Substitutions in a nanobody modelled against a bacterial GrpB family protein

The starting design was a 121-residue nanobody (VHH) placed against a bacterial GrpB family protein. All structures and binding outcomes here were computed, and none was measured.

Target sequence: MKSSIYEFTREDWNTLYPIHLEDHNPAWKTIFEKEKKLILSNIDSKYLQKIEHFGSSSISGIKSKPYIDIFIIIPSEYLFDIALIKDFENLGYFHFEVPAREDIEAYSSFAKGYRADGKKEQIFHIHMCPSSNTMCEQLGFRDYLIANPKKAEAYEKLKIELANKFKNDRGAYVLGKTEFNKKIIKLWKASKSN

Starting nanobody sequence: QVQLVESGGGLVQAGDSLRLSCAASGLTFSDYDMGWFRQAPGREREFVASITWTGVIQYGTDSVKGRFAISRDNAKNTMYLQMNSLKPEDTAVYYCAASLGAEYPFPYEYWGQGTQVTVSS

In silico complex, binder last:
């Protein structure tokens, strides 16, 4: 049995954490709020400009993986700050640096709740970046889908199709959502300019 | 010991082509998602292209899409980047990287040392 998720093989991930979509759970909002309070109680407020629930679990009425995605906006001088990272690690998070991609600058990612022993607990993912990072547009993606239920239904259908097609390739599942994400962000930007 | 070794870089003229190779050892290559990244002086490292362990491909920008082609040969433990119609803006150190990709947002675990590509105008 592995002692850390950093030691997981492809087989370990596919066995322990397969792609699985569940009906929306109203308790996810409460779970997010509890974790937000934990973060606010333990992390110096100088770091924390914004903390938001995002991703599919923040959109009622559609299926999603049962994970709580949290978006944190920080001052740019603290991106990859060692003390800030250690503070989140003390709350049980594993830290990952995500390199710049296309039009998205580098950002911090954290994950909590994955267990090497396979016991289940609530999984949280954090995306952390400055407000200038294009990744912040993912909050607009969320807002647009909340405001446009037919688009949210289309996203759900896409995710179900991708989960069936790529059940053993999480990378391919995530990649399959990219064009839909870009389309929604364009629509969101257009709606703001009017 | 895991090693990723890039080769095929060099100095070329605008409009030329290059083929980069990434030879991998010390890992079960067919289990890994593979990627190409590049870094120009004074800039952040940026994503160029990736190919999952099942062969699903993504490119970083529209200017790369259609000019560059990523591929892999699992029998040779090698990933390739065919770069066509090169422009001075493609000048960078090119890195290959490997990830189990089991749970993004996890970063690539292994990185090569890089190969320089220089495109003169």

Numbering is sequential along each chain, with no antibody scheme applied. Residues belong to the binder unless marked as the target's. In CDR1, D33 formed a salt bridge with target R10, while in CDR2, T52 and T54 hydrogen-bonded to target D169 and W53 lay against target R10 and N168. CDR3 stretched from target W13 and R170 to strands carrying target F96, S109 and H127. Framework residues F37, F47, T61 and W111 rested on the target loop spanning P99 to E102.

1. The first candidate was D31→L/L100→I/P107→V. D31 and L100 had hydrogen-bonded to target R10 through their backbones, L100 also lay against target T9 and R10, and P107 rested on target F96 and E97. Scored against the target, the variant showed a large predicted loss in affinity. No reliable pose emerged. Removing an acid near an arginine and altering the backbone preferences of CDR3 could each have contributed. The starting design was retained.

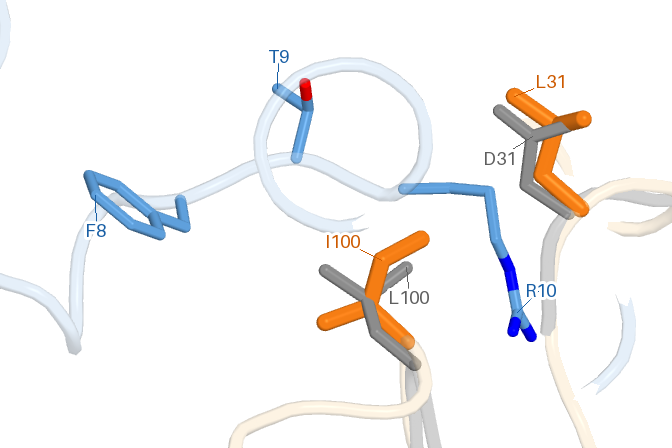
L100→I and D31→L near target F8, T9 and R10, with the variant laid onto the earlier pose (old side chains gray, new ones orange, target residues blue). Each close-up shows one of several predicted models, with close polar atoms joined by dashes; the text counts only contacts that most of the models share.

2. In Y32→F/G101→F/Y104→F, Y32 had only grazed target R10, G101 had grazed target R10, R170 and G171, and Y104 had rested on target V174. The variant was predicted to bind much more tightly than the starting design. F101 packed against target W13, F96, A111 and Y114, F104 lay on target H127, and F32 remained peripheral. Framework R45 and E46 engaged target A100, while F106 left target I5, W13 and F96. Filling an aromatic hollow from position 101 was a plausible source of the gain, although this candidate could not separate the substitutions. It became the best design so far.

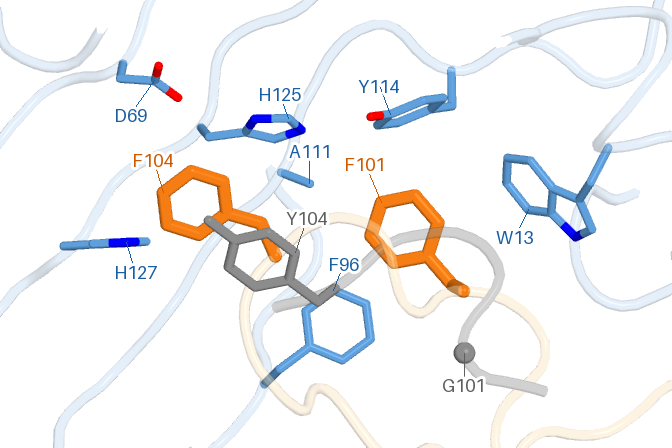
Y104→F and G101→F among target W13, F96, A111, Y114, H125 and H127.

3. W53→S/F101→D/F106→L replaced aromatic residues in CDR2 and CDR3. W53 had contacted target R10 and N168, F101 the hollow by target W13, and F106 target R101 and L175. For this binder, the combination was predicted to hinder binding severely, and it was discarded. The model could not place the nanobody with confidence. A carboxylate among aromatic rings would be costly to desolvate, but the smaller side chains at 53 and 106 may also have mattered.

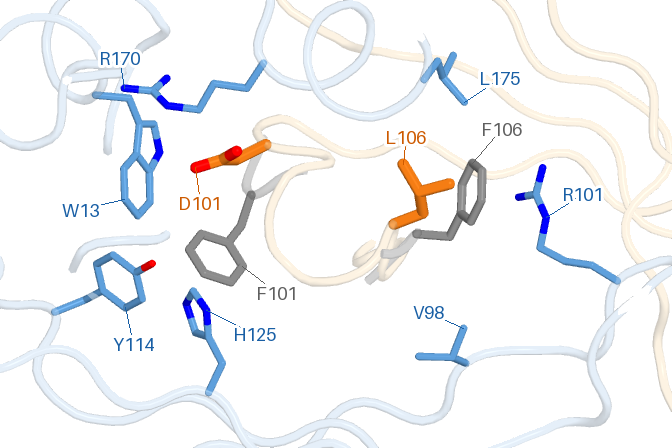
F101→D and F106→L with target W13, V98, R101, Y114 and L175.

4. Next came D31→S/W53→P/F104→L. D31 had packed on and hydrogen-bonded to target R10, W53 had spanned target R10 and N168, and F104 had touched target H127. The computed outcome was a strongly destabilized complex, and the candidate was set aside. S31 and P53 still reached target R10, and L104 still met target H127, but the hydrogen bond from position 53 to target N168 disappeared, as did the contacts of E44, R45 and E46 with target A100. Proline has no side-chain donor and may have distorted CDR2, though its share of the loss was not isolated.

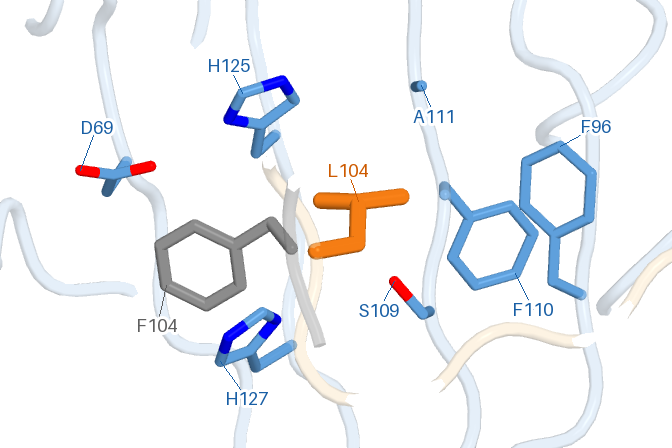
F104→L beside target F96, S109, H125 and H127.

5. P105→Y was tested singly, at a proline that lightly touched target V98, Y107 and H127. The variant's modelled grip on the target was far looser than before, so proline was kept. The pose shifted, Y105 found no stable partner, and contacts were lost between T61 and target E102 and between L100 and target W13. Proline's compact ring and restricted backbone probably suited this spot better than a long aromatic side chain.

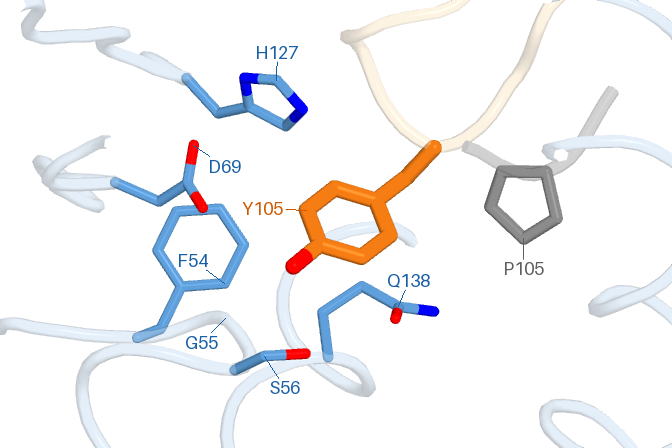
P105→Y near target F54, D69, H127 and Q138, with the old binder laid onto the new pose.

6. A102→S added a hydroxyl to a residue that just brushed target R170 and G171. The prediction flagged a loss of affinity, and alanine was retained. S102 remained in loose contact with those residues and with target V174. F106 moved onto target F96 and A111, while F101 lost target F96 and E103 lost target Y67. The hydroxyl gained no evident hydrogen bond to the target and may have unsettled the neighboring CDR3 residues.

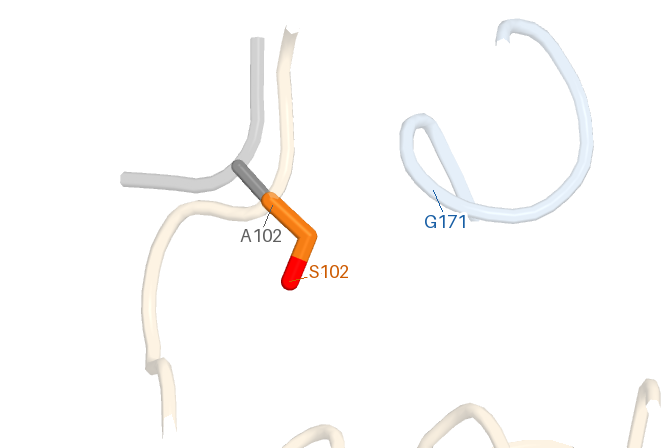
A102→S next to target G171.

7. S99→R/L100→A/F101→Y altered a continuous stretch of CDR3. S99 had been marginally in contact with target R10, L100 had packed on target T9, R10 and W13, and F101 had occupied the aromatic hollow. Against the target, the variant showed a computed loss in affinity and was not carried forward. In a shifted pose, R99 reached target F96 and the backbone of target Y6, A100 made no lasting contact, and Y101 moved to target F96, V98 and P99. These new contacts apparently did not compensate for leaving target W13 and Y114.

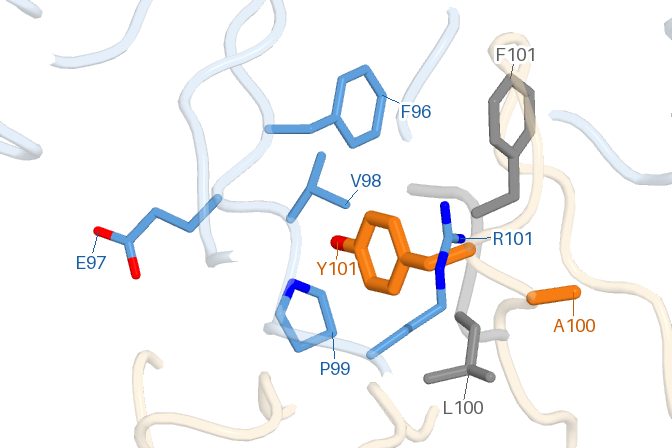
F101→Y and L100→A with target F96, V98, P99 and R101, the old binder laid onto the new pose.

8. In L100→A/F104→L/P105→Y, L100 had covered target T9, R10 and W13, F104 had rested on target H127, and P105 had skimmed target V98, Y107 and H127. The variant was expected to bind much less tightly than the best design so far, which stood. A100 only grazed the target, L104 moved to target H125, Y105 added no firm packing, and F101 lost target Y114. P105→Y had been strongly unfavorable alone, so the result said little about the other substitutions.

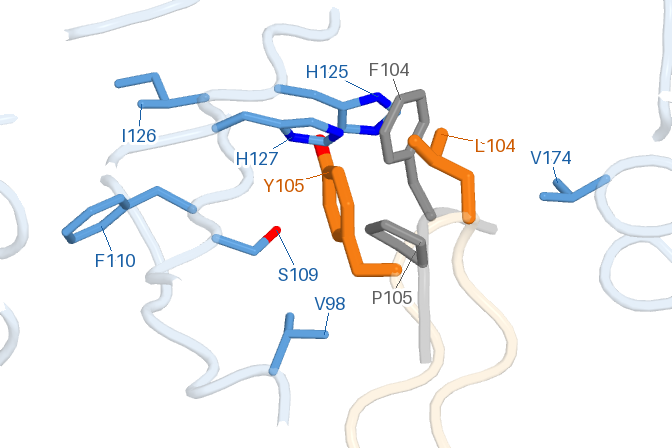
F104→L and P105→Y near target V98, S109, H125, H127 and V174.

9. P105→W placed tryptophan where proline had lain loosely by target V98, Y107 and H127. For this binder, it was predicted to hinder binding greatly and was dropped. W105 did pack on target F96 and V98, but E44, R45 and E46 all lost target A100. As with tyrosine, the large ring seemed to be accommodated at the expense of contacts elsewhere.

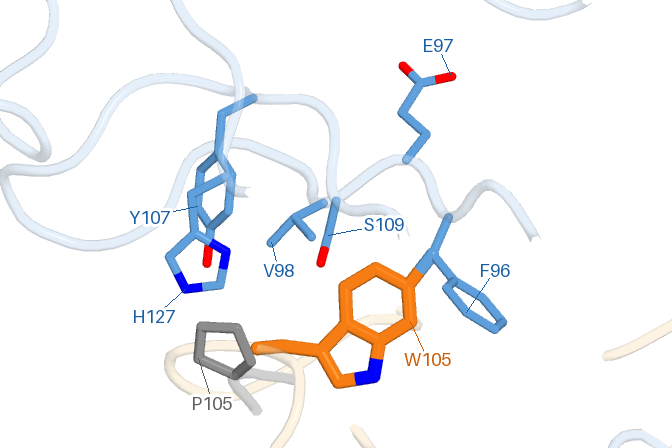
W105, from P105→W, beside target F96, V98, Y107, S109 and H127.

10. E103→Y/F106→L/E109→D followed. E103 had formed salt bridges with target K65 and R170 and packed on target Y67 and H125, F106 had touched target R101 and L175, and E109 had touched target Y6. The modelled complex was markedly destabilized, and none of these substitutions was kept. Y103 lay on target W13 and R170, L106 moved to target F94, and D109 had no persistent partner. Losing the acid between basic target residues was a likely cause, though it was not tested separately.

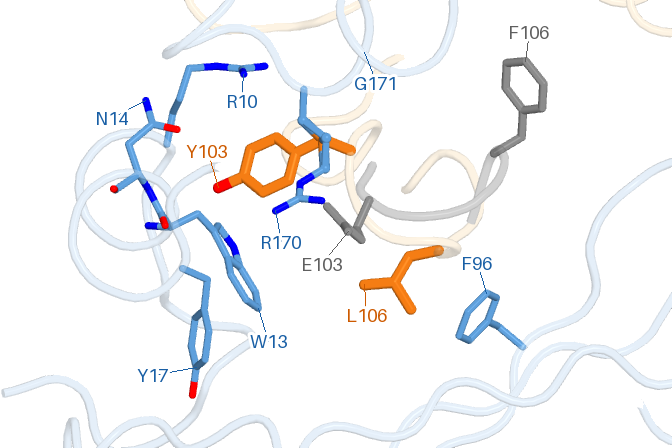
E103→Y and F106→L with target R10, W13, F96 and R170.

11. D33→V replaced an aspartate that paired with target R10 but also sat close to the like charge of target D169. The variant's predicted grip was far looser than before, and D33 was retained. No dependable pose was obtained. The salt bridge appeared to be worth more than any relief of repulsion, and valine could not supply it.

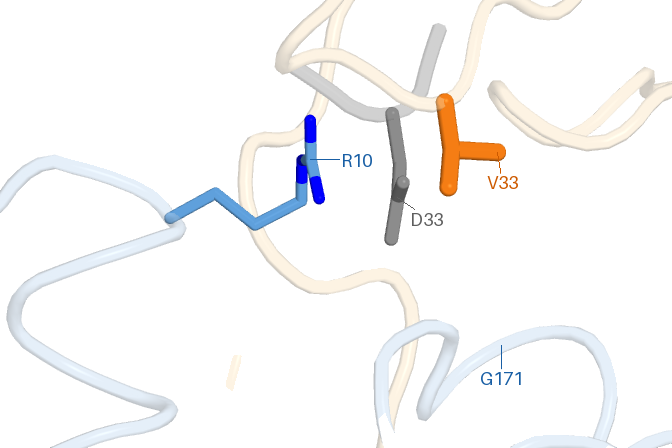
D33→V near target R10 and G171.

12. F104→Y restored the starting residue where phenylalanine had packed on target H127. The prediction flagged essentially no change in affinity, and F104 stayed. Y104 only skimmed target Y107 and H127, and E103 lost its packing on target Y67 and H125. Either ring was thus tolerated, suggesting that the gain in candidate 2 came mainly from the other substitutions, more plausibly G101→F than the peripheral Y32→F.

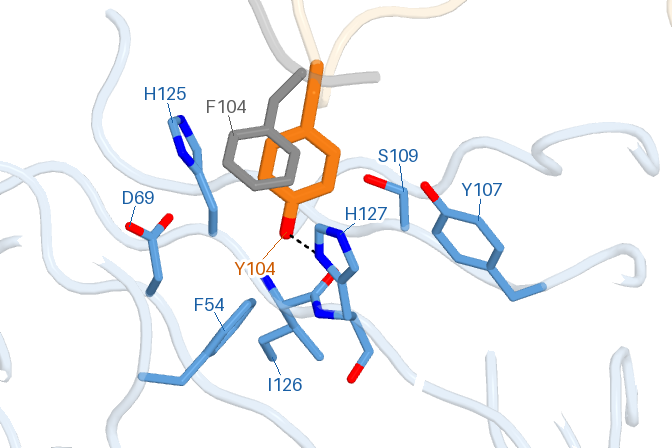
F104→Y among target Y107, S109, H125 and H127.

13. W53→Q exchanged an indole that packed on target R10 and N168 and hydrogen-bonded to the backbone of the latter. Scored against the target, it gave a predicted loss in affinity and was not adopted. Q53 preserved that hydrogen bond and added one to target R10, but no longer packed on target N168, and D31 lost its bond to the backbone of target R10. The broad face of tryptophan therefore seemed to matter beyond its ability to donate a hydrogen bond.

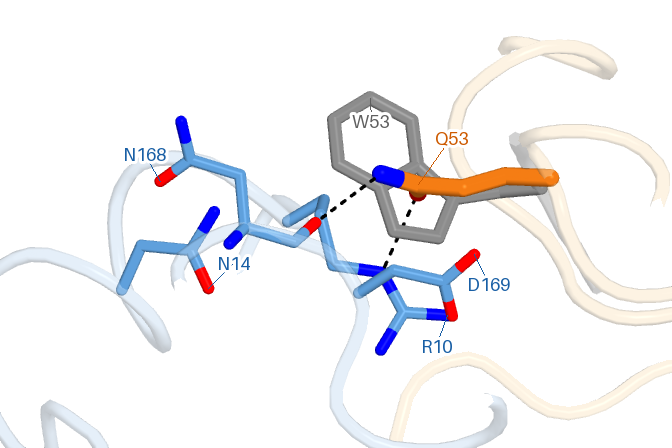
W53→Q with target R10, N14, N168 and D169.

14. Q58→G removed a CDR2 side chain that hydrogen-bonded to target R101 and packed on target L175. Taken alone, the substitution was predicted to tighten binding relative to the best design so far. G58 hardly reached target L175, but nearby G60 gained a backbone-to-backbone hydrogen bond with target E102. Less bulk or greater flexibility may have let this segment settle against the target loop. The candidate became the best design so far.

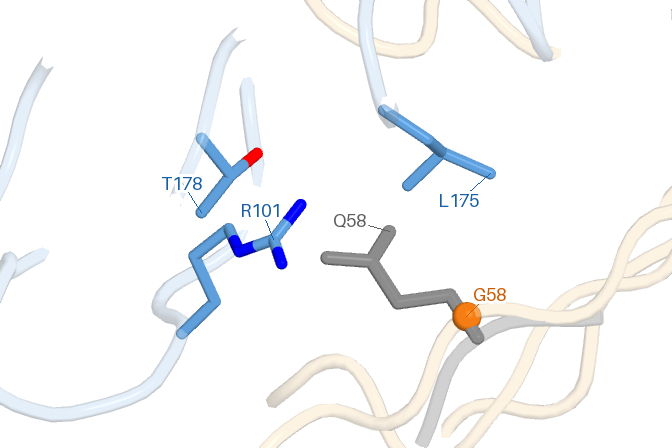
Q58→G near target R101, L175 and T178.

15. W53→D/V56→Y/A102→D was made on that background. W53 had contacted target R10 and N168, V56 target F166 and A172, and A102 target R170. The combination was computed to hinder binding severely and was discarded. No pose could be assigned with confidence. The added acids may have been repelled by target D169 despite the nearby arginines, and tyrosine may have crowded position 56, but these effects could not be separated.

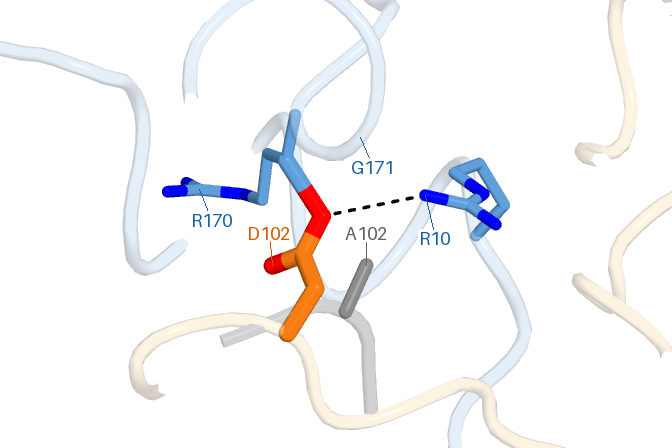
A102→D beside target R10, R170 and G171.

16. In T54→S/V56→R/F101→G, T54 had packed on and hydrogen-bonded to target D169, V56 had rested on target F166 and A172, and F101 had lain against target W13 and Y114. The predicted outcome was a greatly destabilized complex, and the candidate was not kept. Its placement was unreliable. Glycine at 101 would have vacated the aromatic hollow, but the starting design had adopted a pose with that residue, so the CDR2 substitutions, notably a long cation on a nonpolar patch, may have contributed.

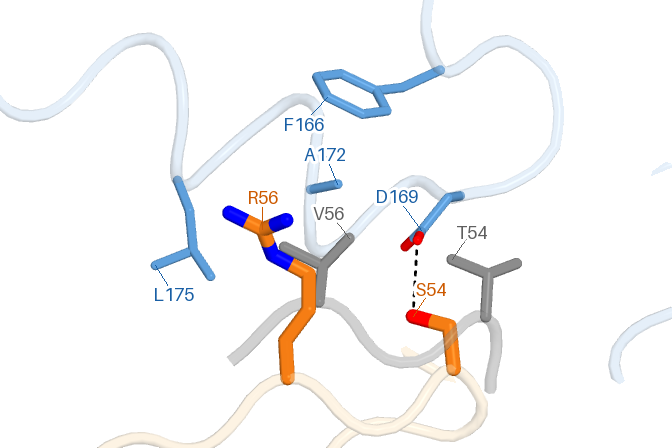
V56→R and T54→S with target F166, D169, A172 and L175.

The best design overall was candidate 14, carrying Y32→F/Q58→G/G101→F/Y104→F. It had a confidently modelled interface and was predicted to bind far better than the starting design.

Final nanobody sequence: QVQLVESGGGLVQAGDSLRLSCAASGLTFSDFDMGWFRQAPGREREFVASITWTGVIGYGTDSVKGRFAISRDNAKNTMYLQMNSLKPEDTAVYYCAASLFAEFPFPYEYWGQGTQVTVSS

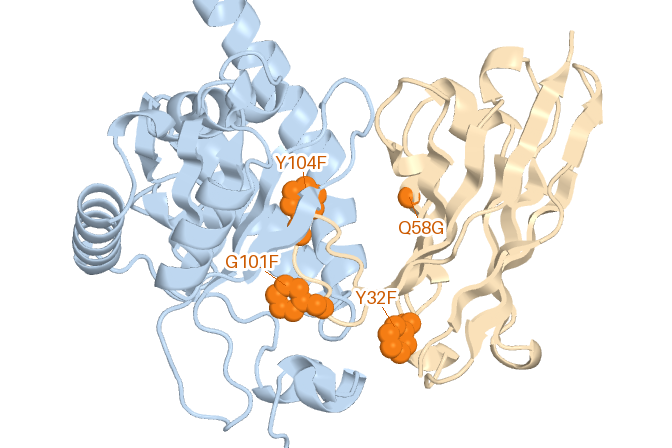
The final complex, with the target pale blue, the binder pale orange and side chains differing from the start shown as orange spheres.

The predictions favored a binder that met target R10 with an acid at 33 and a tryptophan at 53, and target W13 and Y114 with a phenylalanine at 101. They favored small residues elsewhere: alanine at 102 by target R170, proline at 105 against the target strands, and glycine at 58, alongside backbone pairing with target A100 and E102. Position 104 accepted phenylalanine or tyrosine. Support was weaker for glutamate at 103 between target K65 and R170, leucine at 100 on target T9 and R10, threonine at 54 on target D169, and valine at 56 on target F166 and A172, since these were changed only in combinations. The clearest changes to avoid were valine in place of the acid at 33 and large aromatic rings at 105, followed by glutamine at 53 and serine at 102.